Edits to a nanobody against a bacterial cupin

The target is a bacterial mannose-6-phosphate isomerase-like protein of the cupin superfamily.

Target sequence: MIRRSGEYRTEQREEMRGGKGTVTIEHFWEPKTEMRSHTRMCAKLTIPPGGSIGFHPHDAEEEIFVVIRGTAEADDNGEVVQLGVGDTLLTGNGDGHAIRCTSEEPLELLAVIATY

Starting nanobody, numbered sequentially along the chain: EVQLQESGGGLVQAGGSLRLSCAASGSLLDEYNSGWYRQAPGKQREVVAVIFTSGKLYYVDSVKGRFTISRDNAKNTVYLQMNSLKPEDTAVYYCNVERVGLYGEEEWGKGTLVTVSS

The predicted pose of the binder on its target:
Amino acid sequence: MIRRSGEYRTEQREEMRGGKGTVTIEHFWEPKTEMRSHTRMCAKLTIPPGGSIGFHPHDAEEEIFVVIRGTAEADDNGEVVQLGVGDTLLTGNGDGHAIRCTSEEPLELLAVIATY
Amino acid sequence: EVQLQESGGGLVQAGGSLRLSCAASGSLLDEYNSGWYRQAPGKQREVVAVIFTSGKLYYVDSVKGRFTISRDNAKNTVYLQMNSLKPEDTAVYYCNVERVGLYGEEEWGKGTLVTVSS
Repeated sequence: MIRRSGEYRTEQREEMRGGKGTVTIEHFWEPKTEMRSHTRMCAKLTIPPGGSIGFHPHDAEEEIFVVIRGTAEADDNGEVVQLGVGDTLLTGNGDGHAIRCTSEEPLELLAVIATY
Repeated sequence: EVQLQESGGGLVQAGGSLRLSCAASGSLLDEYNSGWYRQAPGKQREVVAVIFTSGKLYYVDSVKGRFTISRDNAKNTVYLQMNSLKPEDTAVYYCNVERVGLYGEEEWGKGTLVTVSS
């Protein structure tokens, strides 16, 4: 299956996980109906300058972030780190994370959630 | 659509206890991860405790051993028992639920104020 840029189902979330601002989510593929593996999400997240996704834990799943544009500060289970393009963050099995945009351009992340 | 109502906040002296309640209506909590977040003046909202649908619990380190999250499915209610309260626990406490299986589908309560005096 092929889906073209501009054809993704798009939604917006305010103050996601207690964060700041509006996160835009472009779903590349739908879970269950299109992605038949144990994949709960495969999407691009766009976080505006000064925006964030608040700290939250994961259970029975893992989430991968890949920075594809901009820069971020991430909280990786209590460790605060800086991320740039090409850097990745893996969180799962009872751990938590947060991420915020630190660049003047929007932060763009590829996000994948796989369930156990 | 799930709707959330917190109660149990108030003024308490340091070392005291409060029990927060979050009553849900419109949907059963058995398909939701449920939690409490708090926001102190001038600070970002932070996670305090989460109870997953599996029954697993998460606590932020600053409240471990003092706070206990629980869920009563028959009453469709999530609780936060707060013991040994400290002035730094002063915040607006928010109930949060996230539906399992649908990323980003979360709902918030309106919040309940907890003030801990020294």

All structures and outcomes here are computed predictions, and none has been tested at the bench.

The first mutant carries F52H in the binder's CDR2, where the phenylalanine lies against the target's P57, H58 and D59. The calculation disfavors it, and the starting design remains the running best. The mutant cannot be placed reliably, so I can only suppose that a smaller, more polar ring covers this patch less well.

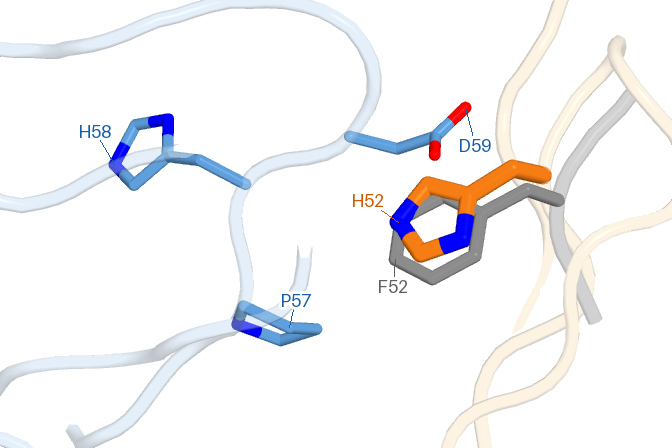
F52H beside target P57, H58 and D59, with the old side chain gray, the new one orange and target residues blue. In every panel, a dashed line is a polar contact in that particular model; only those that persist from model to model count as bonds in the text.

Y103G removes a CDR3 tyrosine that rests on the target's M16, R40, M41 and I113. This is favored by the calculation and becomes the running best. The glycine only grazes the target, around R9, E11, R13, H27, E30 and P31. Those different neighbors suggest that the loop has moved, perhaps into a position the tyrosine did not allow.

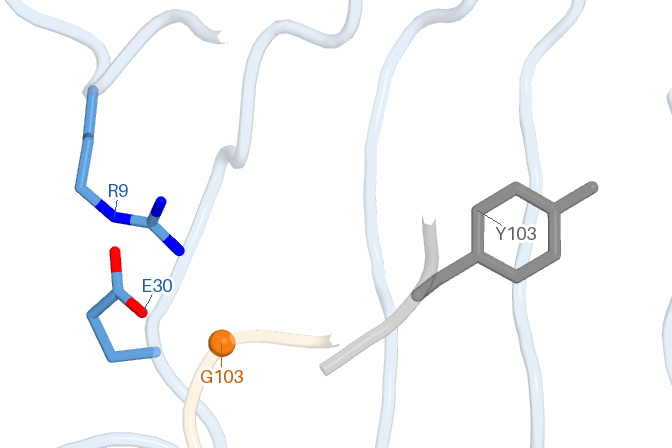
Y103G with target R9 and E30, the old binder laid onto the new pose.

Next come F52Y, G103H and E106R together. F52 covers target P57 through D59, G103 makes only glancing contact, and E106 in CDR3 lies against target R13 and R17, engaging the latter through a salt bridge and a backbone hydrogen bond. The mutant is strongly disfavored and is dropped. No dependable pose emerges. An arginine facing arginines is a natural suspect, but any of the edits could be responsible.

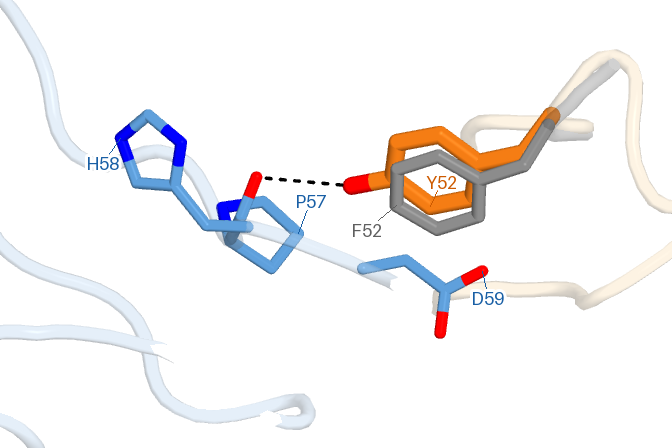
The F52Y edit with target P57, H58 and D59.

K56R changes a CDR2 lysine that leans on the target's D59 and forms a salt bridge with it. The calculation is essentially indifferent, so the lysine stays. Arginine makes the same contacts, and either positive side chain seems to satisfy the aspartate.

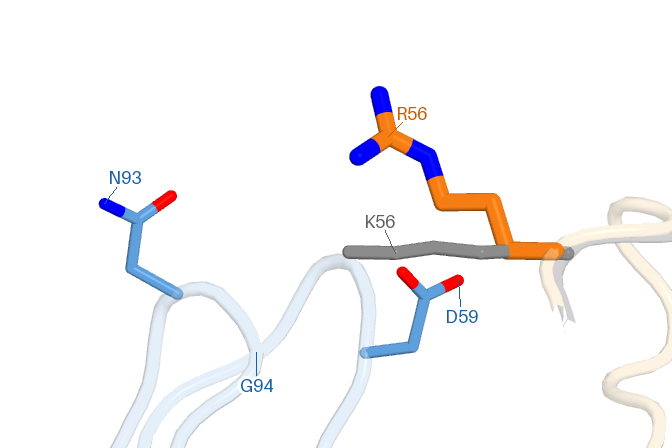
K56R with target D59, N93 and G94.

G101D and E105R alter CDR3 residues that just brush the target, at P31 and R13 respectively. The pair is favored, and both edits are carried forward. D101 now forms a salt bridge with target K32, and R105 with target E11. Each new charge finds a complementary partner, which plausibly explains the gain, though I cannot divide the credit.

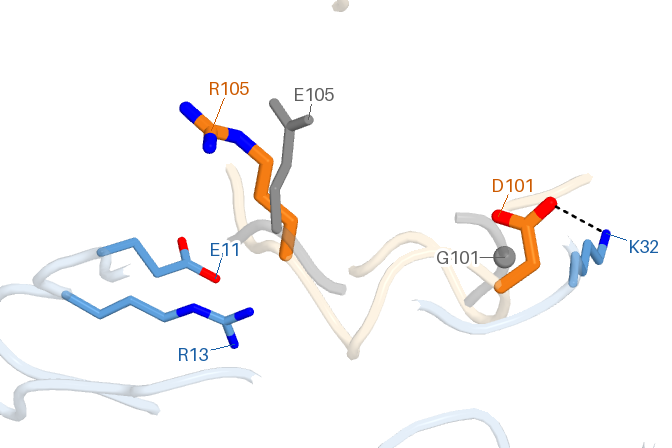
G101D and E105R with target E11, R13 and K32.

In CDR2, Y58W replaces a tyrosine that sits on the target's P57. The calculation favors the tryptophan, and it joins the running best. The indole keeps P57 and also reaches target F55, so the likely benefit is broader coverage of a nonpolar surface.

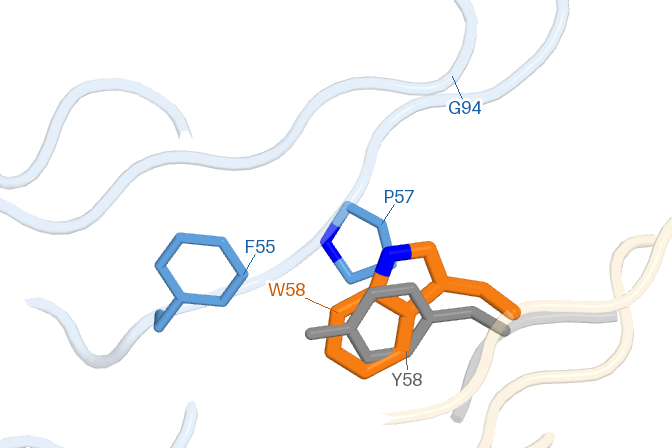
Y58W with target F55, P57 and G94.

The following mutant combines E98I and V100I in CDR3. E98 lies along target R17 and forms salt bridges with R17 and R40, while V100 hydrogen bonds to R40 through the backbone. The result is about level with the running best, and neither edit is kept. I98 retains the packing on R17 without the salt bridges, and I100 rests against R40. Elsewhere, binder G104 gains a backbone hydrogen bond to R17 and binder R105 pairs with E11, which may offset the loss.

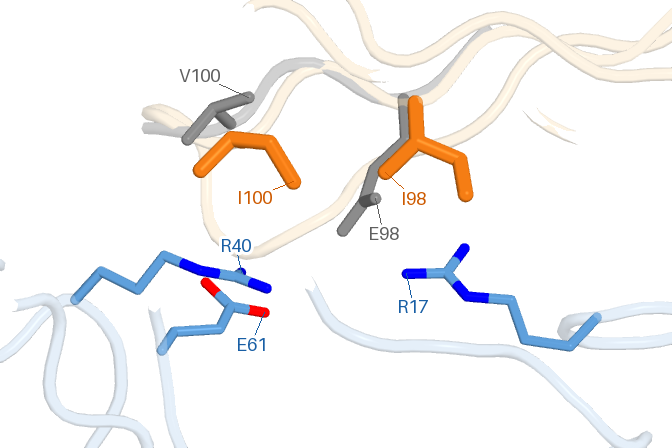
E98I and V100I with target R17, R40 and E61.

F52I, L102W and E106G arrive together. F52 sits over target P57 through D59, L102 in CDR3 skims target R13, and E106 holds target R17 by charge, packing and a backbone hydrogen bond. The calculation disfavors this mutant heavily, and it is discarded. Without a trustworthy pose there are no new contacts to read. Two well-engaged side chains are gone at once, though the added tryptophan may also contribute.

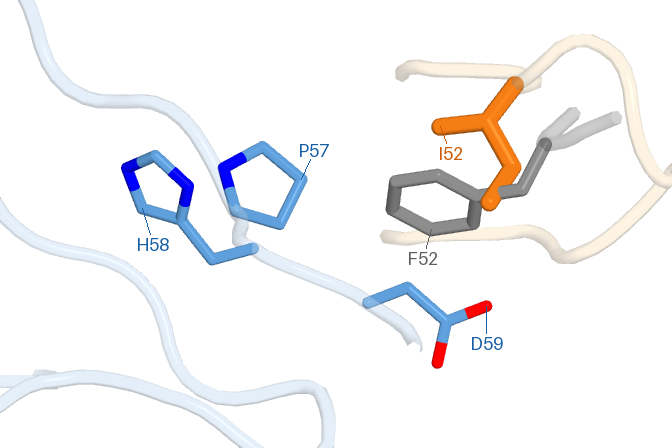
The F52I edit with target P57, H58 and D59.

S34V in CDR1 and T53I in CDR2 change residues with no lasting target contact, and they come with K56R, where the lysine at this stage simply rests on target D59. The combination is favored and becomes the running best. R56 makes a salt bridge to D59, while V34 and I53 stay out of contact. The binder's D101 and E106 lose their salt bridges to K32 and R17. Since K56R alone made little difference earlier, the contacts do not really explain this gain.

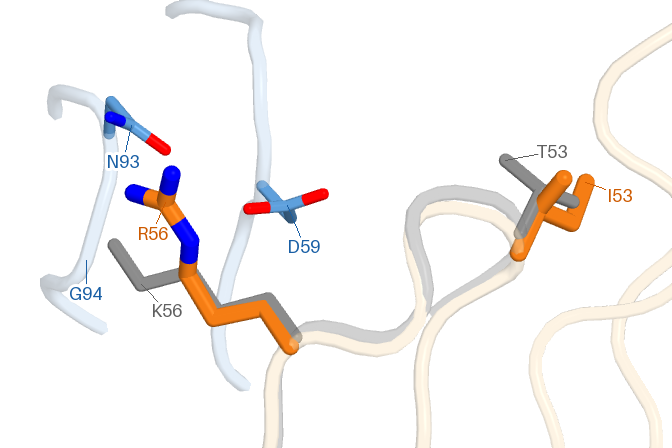
K56R and T53I with target D59, N93 and G94.

F52Y now appears alone, adding a hydroxyl to the ring that covers target P57, H58 and D59. It is strongly disfavored, so phenylalanine stays. The tyrosine hydrogen bonds to the P57 backbone and still touches D59, but no longer packs against P57 or H58. Binder E106 regains its R17 salt bridge, while framework W108 leaves target G18. As with histidine, a polar group on the ring seems a poor exchange for snug nonpolar contact.

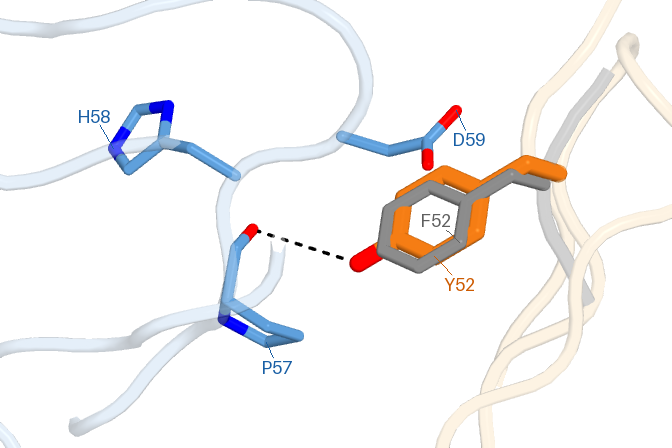
F52Y with target P57, H58 and D59.

E31L, W58F and D101S make up the next mutant. E31 in CDR1 has no regular contact, W58 spans target F55 and P57, and D101 only grazes target K32. The calculation disfavors the set, leaving the running best unchanged. F58 still reaches both F55 and P57, S101 loses touch with the target, and L31 makes no steady contact. The smaller ring or the missing negative charge could account for the decline.

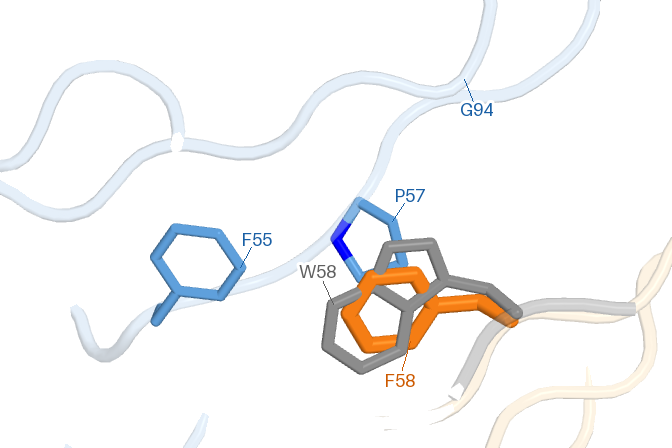
The W58F edit with target F55, P57 and G94.

E98D shortens the glutamate that pairs with target R17 and R40, and L102T replaces the leucine at the edge of target R13. This mutant is disfavored and set aside. D98 keeps both salt bridges, T102 brushes target P31, and binder E106 recovers its bridge to R17. Nothing in these contacts clearly accounts for the outcome.

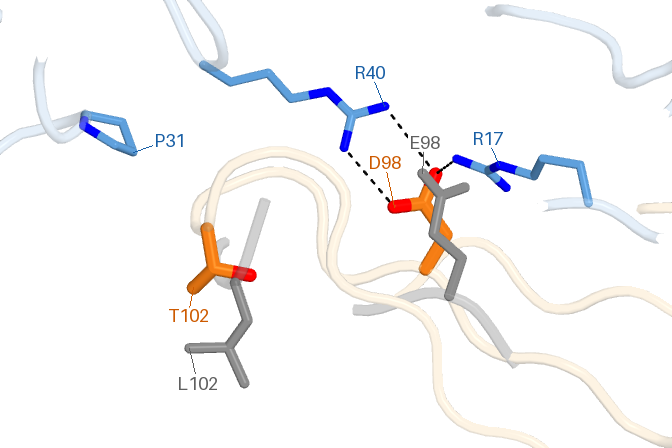
E98D and L102T with target R17, P31 and R40.

W58Y and R105E restore two starting residues. W58 lies across target F55 and P57, whereas R105 currently makes only a light contact with target R13. The calculation disfavors the double reversion by a wide margin, and it is not kept. Y58 loses F55, and E105 merely grazes R13; E106 again bridges to R17. The lost F55 contact fits the earlier preference for tryptophan, and an acid at 105 may also sit poorly near target E11.

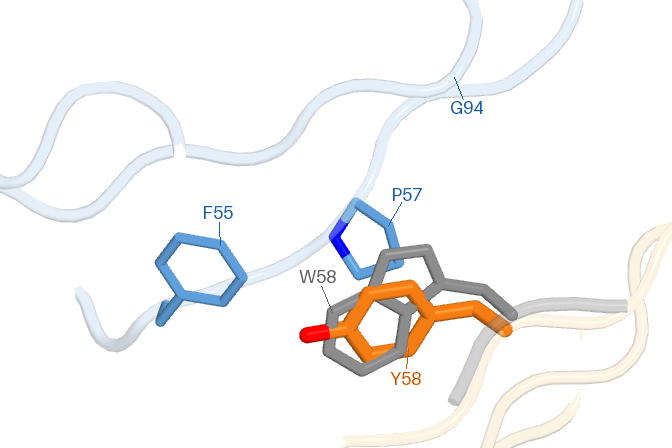
The W58Y edit with target F55, P57 and G94.

Another mutant brings together E31L, R99D, L102N and G104S. Neither E31 nor CDR3's R99 holds a steady contact, L102 skims target R13, and G104 makes a backbone hydrogen bond to R13. The calculation favors it, and all four edits enter the running best. S104 keeps that bond and adds one to target R40. N102 still only grazes R13, and L31 and D99 remain out of contact. Binder D101 pairs with K32 again, while W108 loses G18. The serine's bond and a more negative loop facing target arginines are both plausible contributors, but neither is isolated.

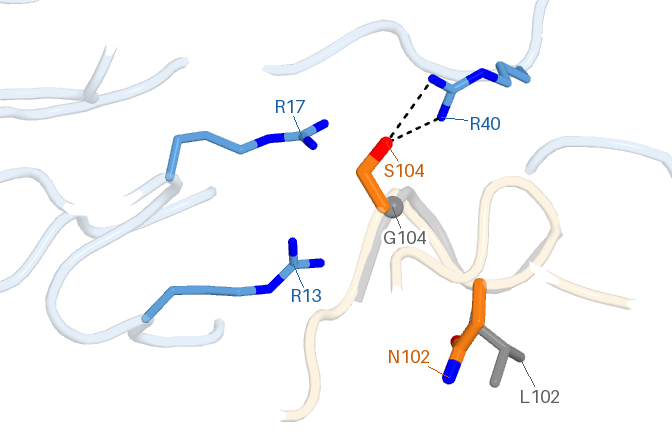
G104S and L102N with target R13, R17 and R40.

E98F puts an aromatic ring in place of the glutamate that bridges target R17 and R40. It is strongly disfavored, and the glutamate stays. F98 still lies on R17, but binder D99 takes over the salt bridges and comes close to the like-charged target E61. Binder V100 and S104 both lose their hold on R40. Because isoleucine was tolerated here alongside V100I, I suspect the ring's bulk disturbs the loop, beyond any cost of losing the charge.

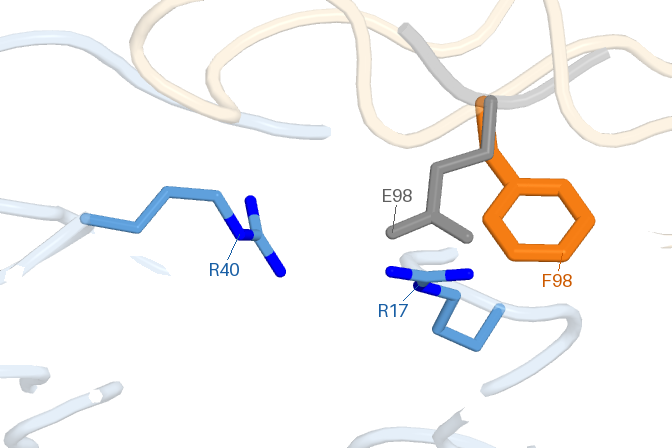
E98F with target R17 and R40.

E106A trims the glutamate that lies against target R17 and hydrogen bonds to its backbone. This too is heavily disfavored by the calculation and is dropped. The alanine keeps no steady contact, and binder S104 loses its bonds to R13 and R40. Binder R105 settles on R13, and framework R45 and W108 engage target E15, evidently without making up the loss. E106 probably helps hold CDR3 in register.

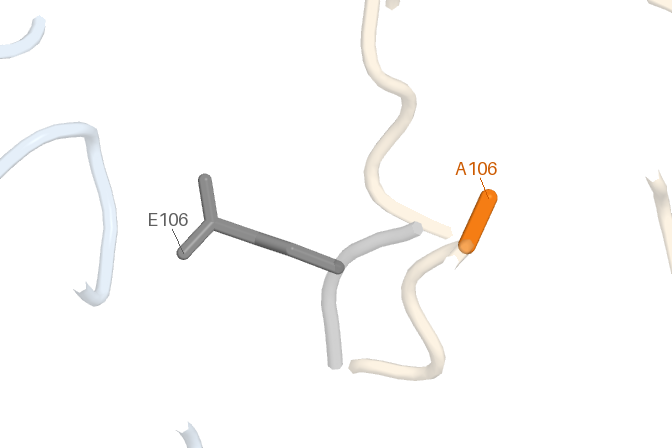
E106A, with the old binder laid onto the new pose and no target residue close enough to draw.

D101K reverses the charge of the aspartate paired with target K32. The calculation disfavors it, so D101 is retained. The lysine only brushes P31 and K32, and binder V100 loses its backbone hydrogen bond to R40. Trading an attraction for a lysine facing a lysine is the likely cost.

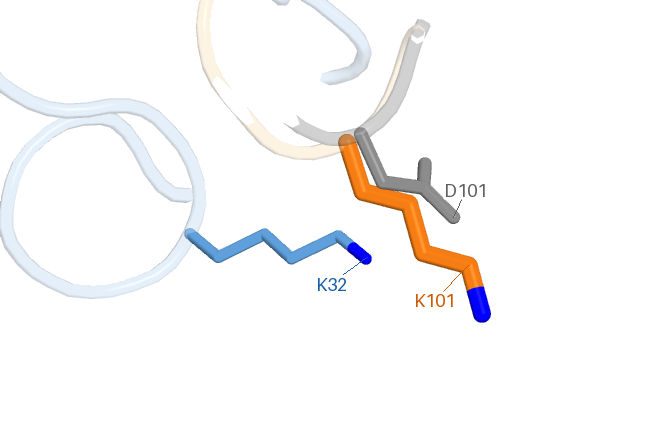
D101K with target K32.

The best design overall is the mutant that added E31L, R99D, L102N and G104S, on top of Y103G, G101D, E105R, Y58W, S34V, T53I and K56R. It is strongly favored over the start, and its interface is predicted with confidence.

Final sequence: EVQLQESGGGLVQAGGSLRLSCAASGSLLDLYNVGWYRQAPGKQREVVAVIFISGRLWYVDSVKGRFTISRDNAKNTVYLQMNSLKPEDTAVYYCNVEDVDNGSREEWGKGTLVTVSS

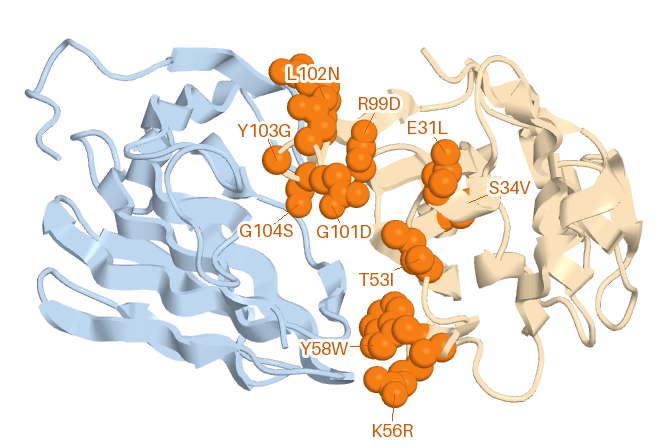
The whole final complex, with the target pale blue, the binder pale orange and side chains that differ from the start as orange spheres.

The predictions favor a binder that treats two parts of this target differently. The stretch from target F55 to D59 calls for nonpolar cover, with phenylalanine at binder position 52 and tryptophan at 58, supported by V47 and V50. At its edge, target D59 takes a hydrogen bond from binder S54 and a positive side chain at 56.

Around target R13, R17, K32 and R40, the predictions favor a largely acidic, polar CDR3. Glutamates at binder positions 98 and 106 engage R17, which is also flanked by framework Y37 and W108. Aspartate at 101 meets K32, glycine suits 103, and serine at 104 reaches R40. Arginine at 105 is the exception, pairing with target E11. The things to avoid are polar rings at 52, a bulky aromatic at 98 or 103, a positive charge at 101, and removal of the glutamate at 106.